Minibinder mutations against a Kribbella tetracyclin repressor-like C-terminal domain-containing protein

Target sequence: MTPDHPTDQNAVRNLDSPRQLADWAQTLVAHHKRQLASPAPSPRPAGIDDSSSASLHRTWDDLSAGFVSLQHKNLLVDGADPAVLATAFMAALQGGYLLSAIARHTGPLEIAVEMALRQVARSLTDEPPRPHDRSHR

Starting binder, 93 residues: SEELSDEEILTEIIVEFLALVFSFFFNFGGLNFSDKQEIWEELLKEVYKIASKFFEKIENGEINPDELTKELKKALKPLYDKFEKKLKELKKQ

This is the structural model for those sequences.
Amino acid sequence: MTPDHPTDQNAVRNLDSPRQLADWAQTLVAHHKRQLASPAPSPRPAGIDDSSSASLHRTWDDLSAGFVSLQHKNLLVDGADPAVLATAFMAALQGGYLLSAIARHTGPLEIAVEMALRQVARSLTDEPPRPHDRSHR
Amino acid sequence: SEELSDEEILTEIIVEFLALVFSFFFNFGGLNFSDKQEIWEELLKEVYKIASKFFEKIENGEINPDELTKELKKALKPLYDKFEKKLKELKKQ
């Protein structure tokens, strides 16, 4: 009953900002760093964490929901597709985990996360400048 | 833009390959995720084998960045073709 890890995945379903996505991805890096430091008994090349098929599908659903949340907040450009963004992000995570398992360190996962976040940034709207020190209208 | 390390080049190519395959996945409408899952897992096993060989070459200093890009894409091409063929056959069922 205790091996369940719902909190990190739930955080990505209801994104308020792209920063929260980056923070969530960093928790994955931190968790994988712990796995690689362990005298690990299980294979590492598949999926996110324990990378079962159920875990892969759930992570994709969570990311898709997170991008829908950003879309509802008008943070994605017109024409951006939350499912396409989730798919690209999942692909980056899969590649990063696969290569980090081979390399036995999180460098490739960190690179993949940076690539994925850069790609997401290309689908973000321009943030309007915040009126500061010019609070008069 | 700075020079990419061999590890960054390897990671970028693998990530782009997987993104391409996942994007192709969704172009085959009418297939649900569980039907594609077995094919995806087979693909990841094949990518692991290819990536392991190239990572070893990088660690041993046996490949330069231009050769890495060319040879890795060359190794992945038949895998892409095989995966695409399997998806097309599954859709025809």

The site was a largely helical, nonpolar surface of the target, running from Ser53, His57 and Trp60, past Met90, Gln94, Leu98 and Leu99, to Pro108, Ile111 and Met115. The binder met it with its first two helices and the loop between them. All structures and binding outcomes here came from computer prediction, and none was measured.

The first mutant was T11V, in helix 1, where the binder's Thr11 lay against the target's Leu99, Pro108, Ile111 and Ala112. Following T11V, the binder was predicted to bind more strongly. Valine kept the same neighbors. It has threonine's branched shape with a methyl in place of the hydroxyl, which probably suited these nonpolar surroundings better. This mutant became the running best.

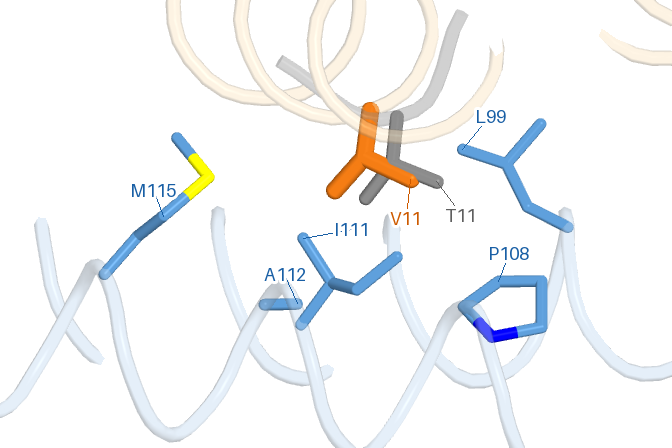
T11V beside the target's Leu99, Pro108, Ile111 and Ala112, with the old side chain gray, the new one orange and target residues blue. Dashes in these pictures mark polar contacts in a single prediction; the text goes by what most predictions agree on, which may be fewer bonds.

E8W/F33L/Y48F changed Glu8 in helix 1, which touched the target's Ile111, Phe33 in the loop, which touched Leu56 and His57, and Tyr48 in helix 2, which touched Leu98 and Ile102. Predicted affinity was essentially unchanged. The tryptophan spread onto the target's Glu114 and Met115, the leucine traded Leu56 for Ser53, and the phenylalanine lost Leu98. Gains and losses may have canceled, and the mutations were not kept.

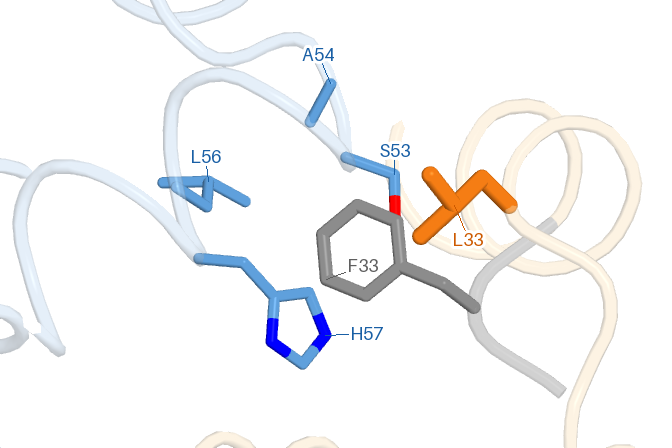
F33L with the target's Ser53, Leu56 and His57.

In E12Q/S34A/L44F, the binder's Glu12 had rested on the target's Met115, Ser34 in the loop had no stable partner, and Leu44 in helix 2 had met Leu98. The predicted affinity exceeded that of the running best. Gln12 stayed on the target's Met115 and Ala34 grazed Ser53, while Phe44 reached Ser51, Leu56 and Gln94 as well as Leu98. The larger ring may have filled spare room, but no mutation was tested alone. All three were carried forward with T11V as the new running best.

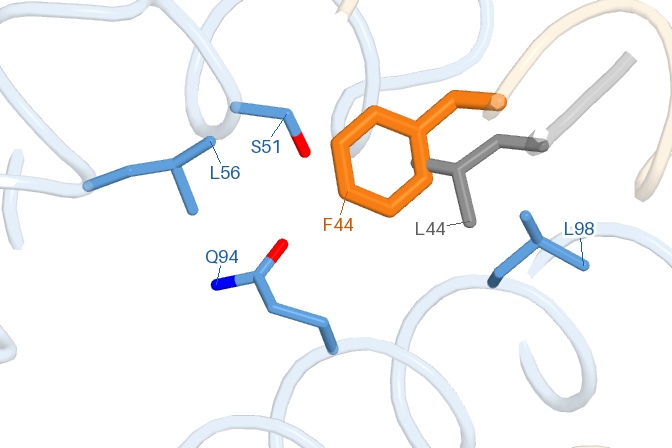
L44F with the target's Ser51, Leu56, Gln94 and Leu98.

S23Y replaced a helix 1 serine that only brushed the target's Thr87. If this mutation were made, binding would probably be severely compromised. The model found no reliable placement for the binder. A plausible explanation was that a position holding a small residue had no room for a tyrosine ring.

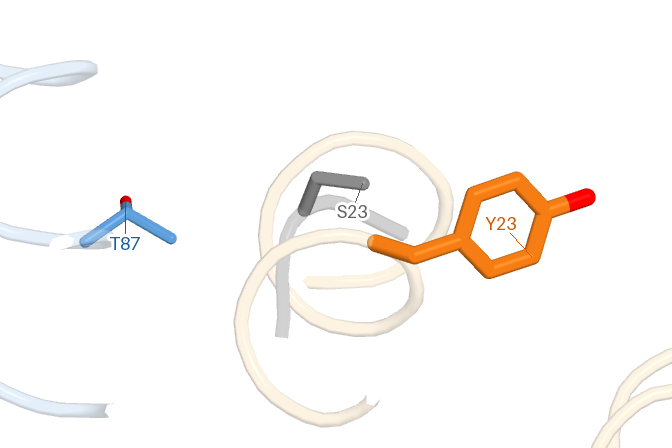
S23Y, overlaid on the earlier design's pose, near the target's Thr87.

F33Q altered the loop, where the binder's Phe33 now leaned on the target's His57 and hydrogen-bonded to Ser53 through the backbone. The mutant's modelled binding paralleled the running best. Glutamine only skimmed the target's Ser53 and Ala54, so the aromatic contact with His57 appeared dispensable. The running best stood.

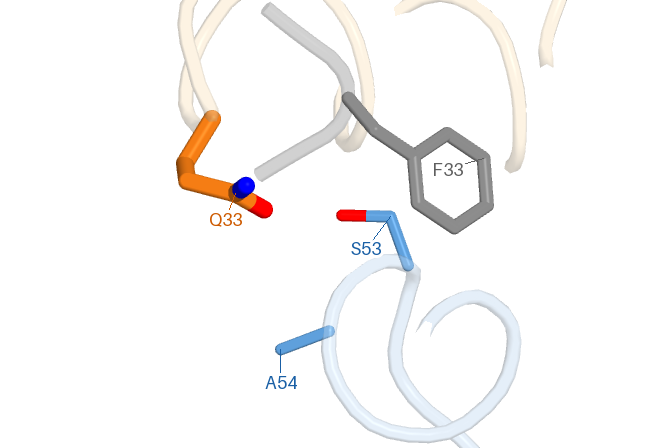
F33Q near the target's Ser53 and Ala54, with the old binder overlaid on the new pose.

Next came E7L/S23T/F55Y. The binder's Glu7 lay on the target's Pro108 and Ile111, Ser23 was just within reach of Thr87, and Phe55 in helix 2 covered Leu99, Ile102 and Ala103. The predicted call was no real effect on binding. Leu7 and Thr23 kept their predecessors' contacts, while Tyr55 lost the target's Leu99. Position 23 thus seemed to accept a modest increase in size, at least in this combination. None of the three was adopted.

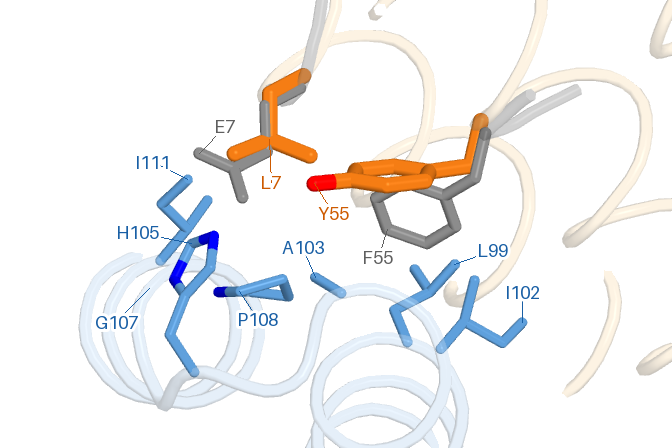
F55Y and E7L with the target's Leu99, Ile102, Ala103, Pro108 and Ile111.

F22L shrank a helix 1 residue that sat against the target's Met90, Ala91 and Gln94. After this mutation the binder was expected to bind about as strongly as before. Leucine gave up Gln94 but held Met90 and Ala91, suggesting that a nonpolar side chain was enough here without a ring. Phe22 stayed in the running best.

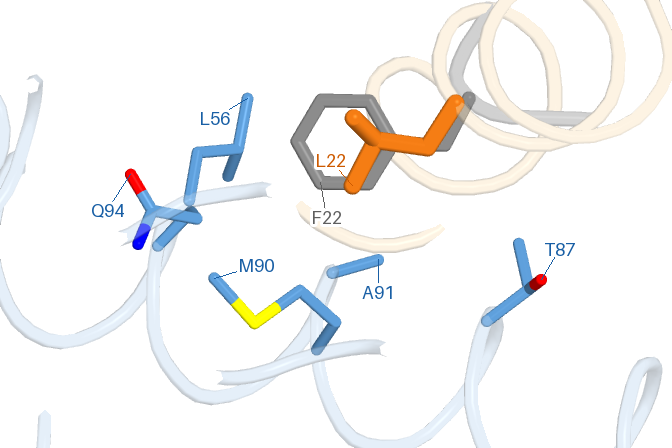
F22L with the target's Met90, Ala91 and Gln94.

F33V returned to the loop phenylalanine and its contacts with the target's Ser53 and His57. Computed affinity remained about level. Valine made no lasting contact with the target, and the binder's Lys36 moved against His57. As with glutamine, losing the ring seemed to cost little, perhaps because nearby residues could adjust. The mutation was not kept.

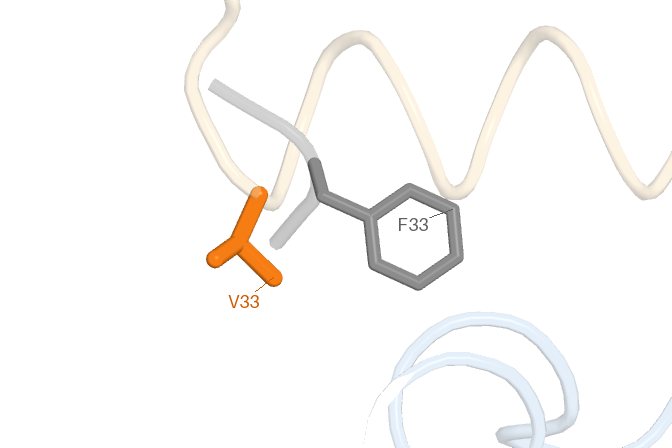
F33V, with the old binder overlaid on the new pose and no target residue close enough to be drawn.

V15D put an aspartate in helix 1, where the binder's Val15 touched the target's Ala92. The predicted affinity trailed far behind that of the running best, and no dependable bound structure emerged. An alanine side chain offers a carboxylate no partner, so the likely cause was the cost of stripping water from a charge and burying it against a nonpolar surface.

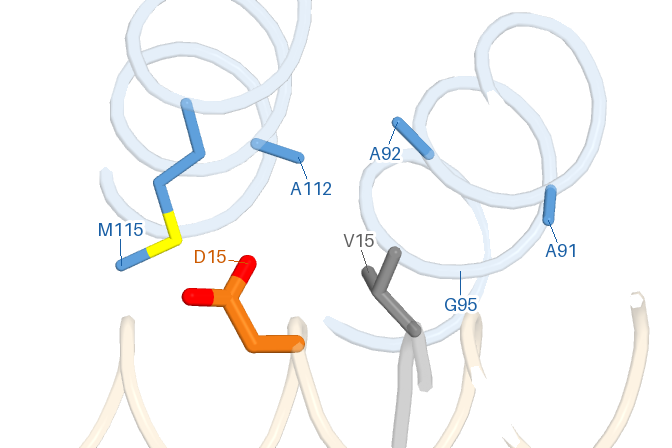
V15D, overlaid on the earlier design's pose, near the target's Ala91, Ala92, Gly95 and Met115.

F26D/F44Y/Y48H changed three aromatic residues of the binder. Phe26 in helix 1 had contacted the target's Trp60 and Met90, Phe44 had spanned Ser51, Leu56, Gln94 and Leu98, and Tyr48 had met Leu98 and Ile102. With these mutations, binding would probably be much weaker. The binder shifted on the site. Asp26 barely reached the target's Thr87, Tyr44 retained only Leu98, and His48 kept both partners. Putting a charge beside the target's Trp60 and Met90 was a reasonable suspect, though the blame could not be assigned to one mutation.

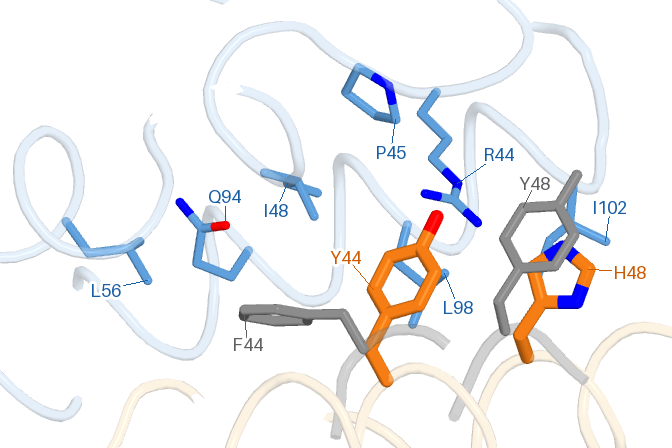
F44Y and Y48H with the target's Leu56, Gln94, Leu98 and Ile102.

F33E/F44L/A51G involved the binder's Phe33, on the target's Ser53 and His57, Phe44, on the patch from Ser51 to Leu98, and Ala51 in helix 2, lightly touching Leu98, Leu99 and Ile102. In the model, this mutant roughly matched the running best, which it did not replace. Glu33 hydrogen-bonded to the target's Ser53, Leu44 touched only Ile48, and Gly51 remained marginal. The binder's Trp40 picked up the target's Ser51 and Gln94, possibly covering for the lost ring. This cautioned against crediting the earlier gain to Phe44 alone.

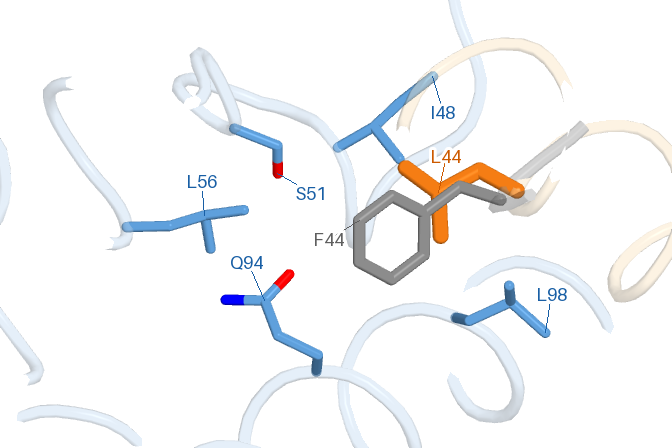
F44L with the target's Ile48, Ser51, Leu56, Gln94 and Leu98.

Q37N shortened a helix 2 residue that touched the target's Ser52 and hydrogen-bonded to the backbone of Ser53. The prediction was that it did little or nothing to binding. Asparagine preserved both interactions, so either length of amide apparently served at this polar spot. Gln37 was retained.

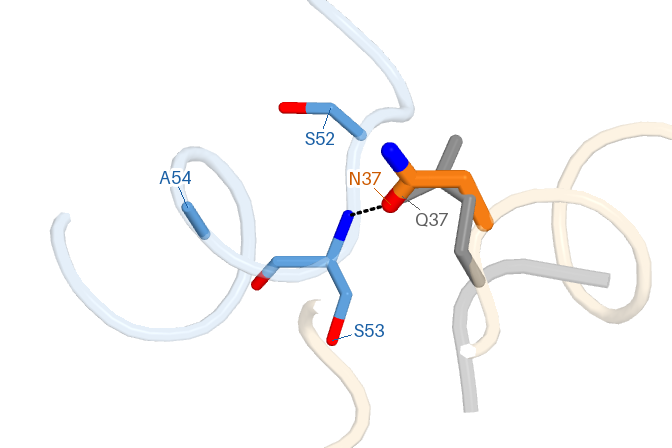
Q37N with the target's Ser52, Ser53 and Ala54.

In V11E/Y48M/F55E, the binder's Val11 had nestled among the target's Leu99, Pro108, Ile111 and Ala112, Tyr48 had lain on Leu98 and Ile102, and Phe55 on Leu99, Ile102 and Ala103. Following these mutations, the binder was predicted to bind far more weakly, and it could not be placed with confidence. Both glutamates replaced residues facing nonpolar target surface. Burying those charges was the likeliest problem, although the three effects were not separated.

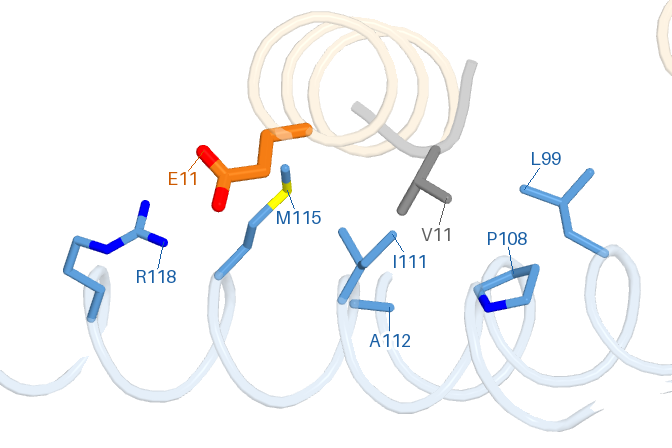
V11E, overlaid on the earlier design's pose, among the target's Leu99, Pro108, Ile111 and Ala112.

F26L trimmed the binder residue that rested on the target's Trp60 and Met90. Modelled affinity afterward was about the same. Leucine held Trp60 and touched Thr87, while the binder's Phe33 moved onto Trp60 and Met90. A smaller nonpolar residue seemed adequate, perhaps because the loop took up the vacated space. The running best did not change.

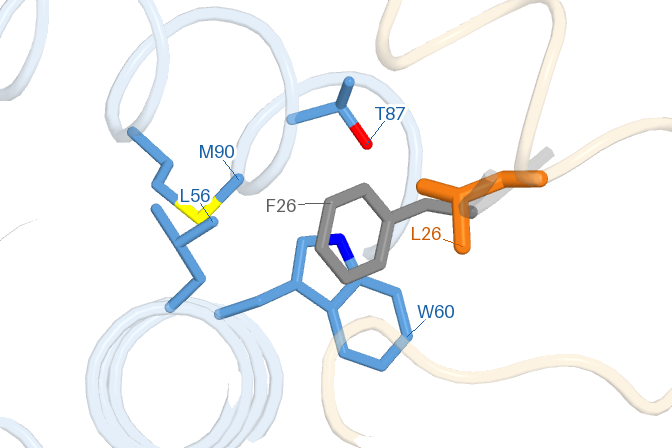
F26L with the target's Trp60, Thr87 and Met90.

F26W enlarged that same residue beside the target's Trp60 and Met90. The computed affinity fell well short of the running best. The new tryptophan touched only the target's Trp60. Along helix 1, the binder's Phe22 lost the target's Met90, and Leu18 lost Ala91 and Gln94. In this arrangement, the bulkier ring may have propped the helix away from the surface.

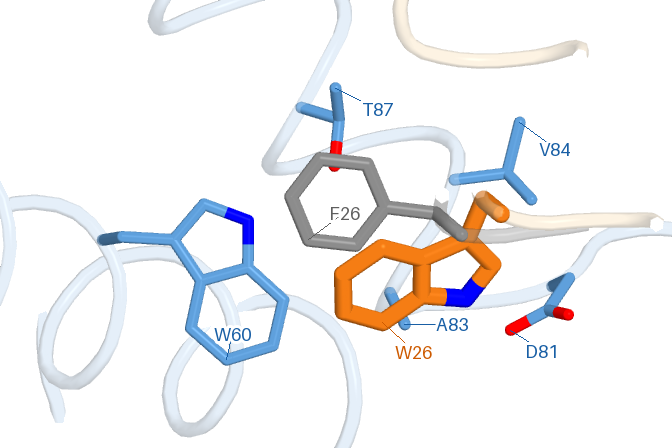
F26W near the target's Trp60, Val84 and Thr87, with the old binder overlaid on the new pose.

E7W/L10Q/F26W combined that mutation with two earlier in helix 1, where the binder's Glu7 touched the target's Pro108 and Ile111 and Leu10 touched Leu99. If all three were made, binding would probably be largely untouched. Trp7 added the target's His105 and Gly107, and Gln10 lost contact. Trp26 now lay against the target's Leu56, Thr87, Met90, Ala91 and Gln94, away from Trp60. Tryptophan at 26 therefore seemed tolerable when it could settle differently, though the contacts did not reveal which companion mutation allowed this. The set was not carried forward.

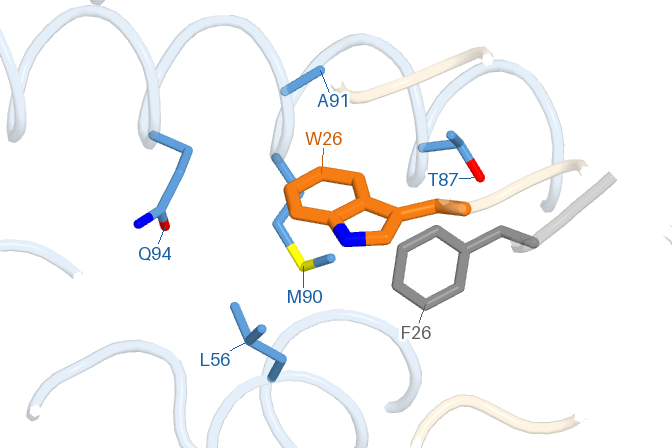
F26W with the target's Leu56, Thr87, Met90, Ala91 and Gln94, with the old binder overlaid on the new pose.

L10M changed only the binder's Leu10, next to the target's Leu99. The mutant's predicted binding was on a par with the running best. Methionine made the same contact, as might be expected of a similarly sized nonpolar residue, and the binder's Glu7 gained a hydrogen bond to the target's His105 with no evident benefit. Leu10 stayed.

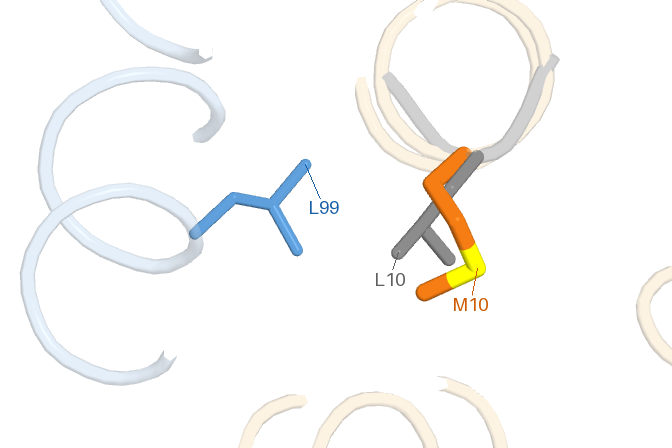
L10M beside the target's Leu99.

F55Y, this time alone, added a hydroxyl to the binder ring covering the target's Leu99, Ile102 and Ala103. The predicted call was no appreciable change in binding. Tyrosine again kept Ile102 and Ala103 and lost Leu99. The remaining ring contacts apparently sufficed, and the mutation was not adopted.

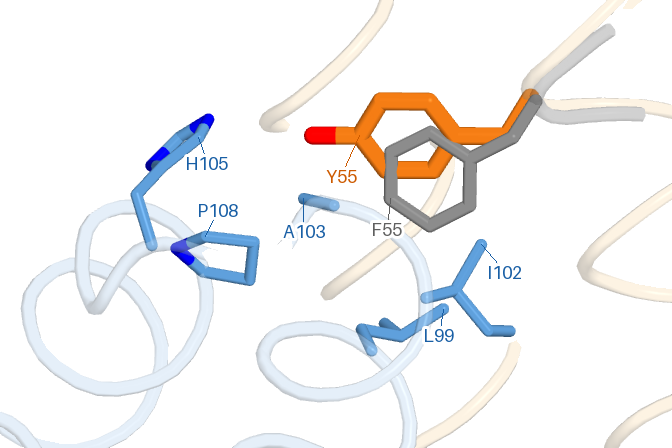
F55Y with the target's Leu99, Ile102 and Ala103.

Y48F, also alone, removed the hydroxyl from the binder's Tyr48, which lay on the target's Leu98 and Ile102. The binder was expected to bind about as strongly as before. Phenylalanine kept both contacts and added the target's Pro45, suggesting that the hydroxyl contributed little. The running best stood.

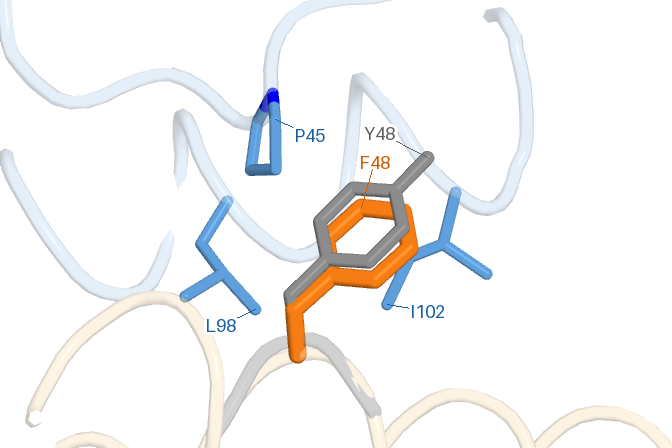
Y48F with the target's Pro45, Leu98 and Ile102.

The best design overall was T11V/E12Q/S34A/L44F, which had a confidently modelled interface and was predicted to bind better than the starting binder.

Final sequence: SEELSDEEILVQIIVEFLALVFSFFFNFGGLNFADKQEIWEELFKEVYKIASKFFEKIENGEINPDELTKELKKALKPLYDKFEKKLKELKKQ

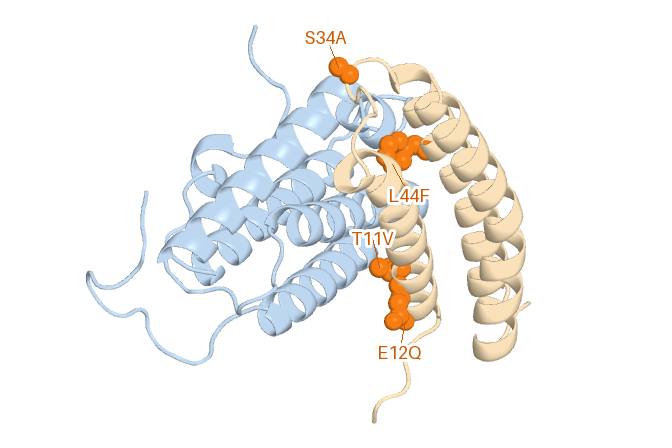
The whole final complex, with the target pale blue, the binder pale orange and the side chains that differ from the start as orange spheres.

For this target, the predictions favored a continuous nonpolar face across both binder helices. On helix 1, that meant valine at 11 against the target's Leu99, Pro108, Ile111 and Ala112, valine at 15 against Ala92, and phenylalanine or leucine at 22 and 26 against the Trp60, Met90 and Ala91 region. On helix 2, the best design placed aromatic rings at 44, 48 and 55 along the target's Leu98, Leu99 and Ile102. Phenylalanine and tyrosine were interchangeable at 48 and 55, while the case for a ring at 44 was less certain. At the polar end, either glutamine or asparagine at 37 reached the backbone of the target's Ser53, and loop position 33 accepted varied chemistry.

The predictions disfavored acidic residues on that nonpolar face, most clearly at binder position 15 and, from combined mutants only, at 11, 26 and 55. They also argued against excess bulk near the target's Thr87: position 23 was best kept small, and tryptophan at 26 was tolerated only alongside other mutations.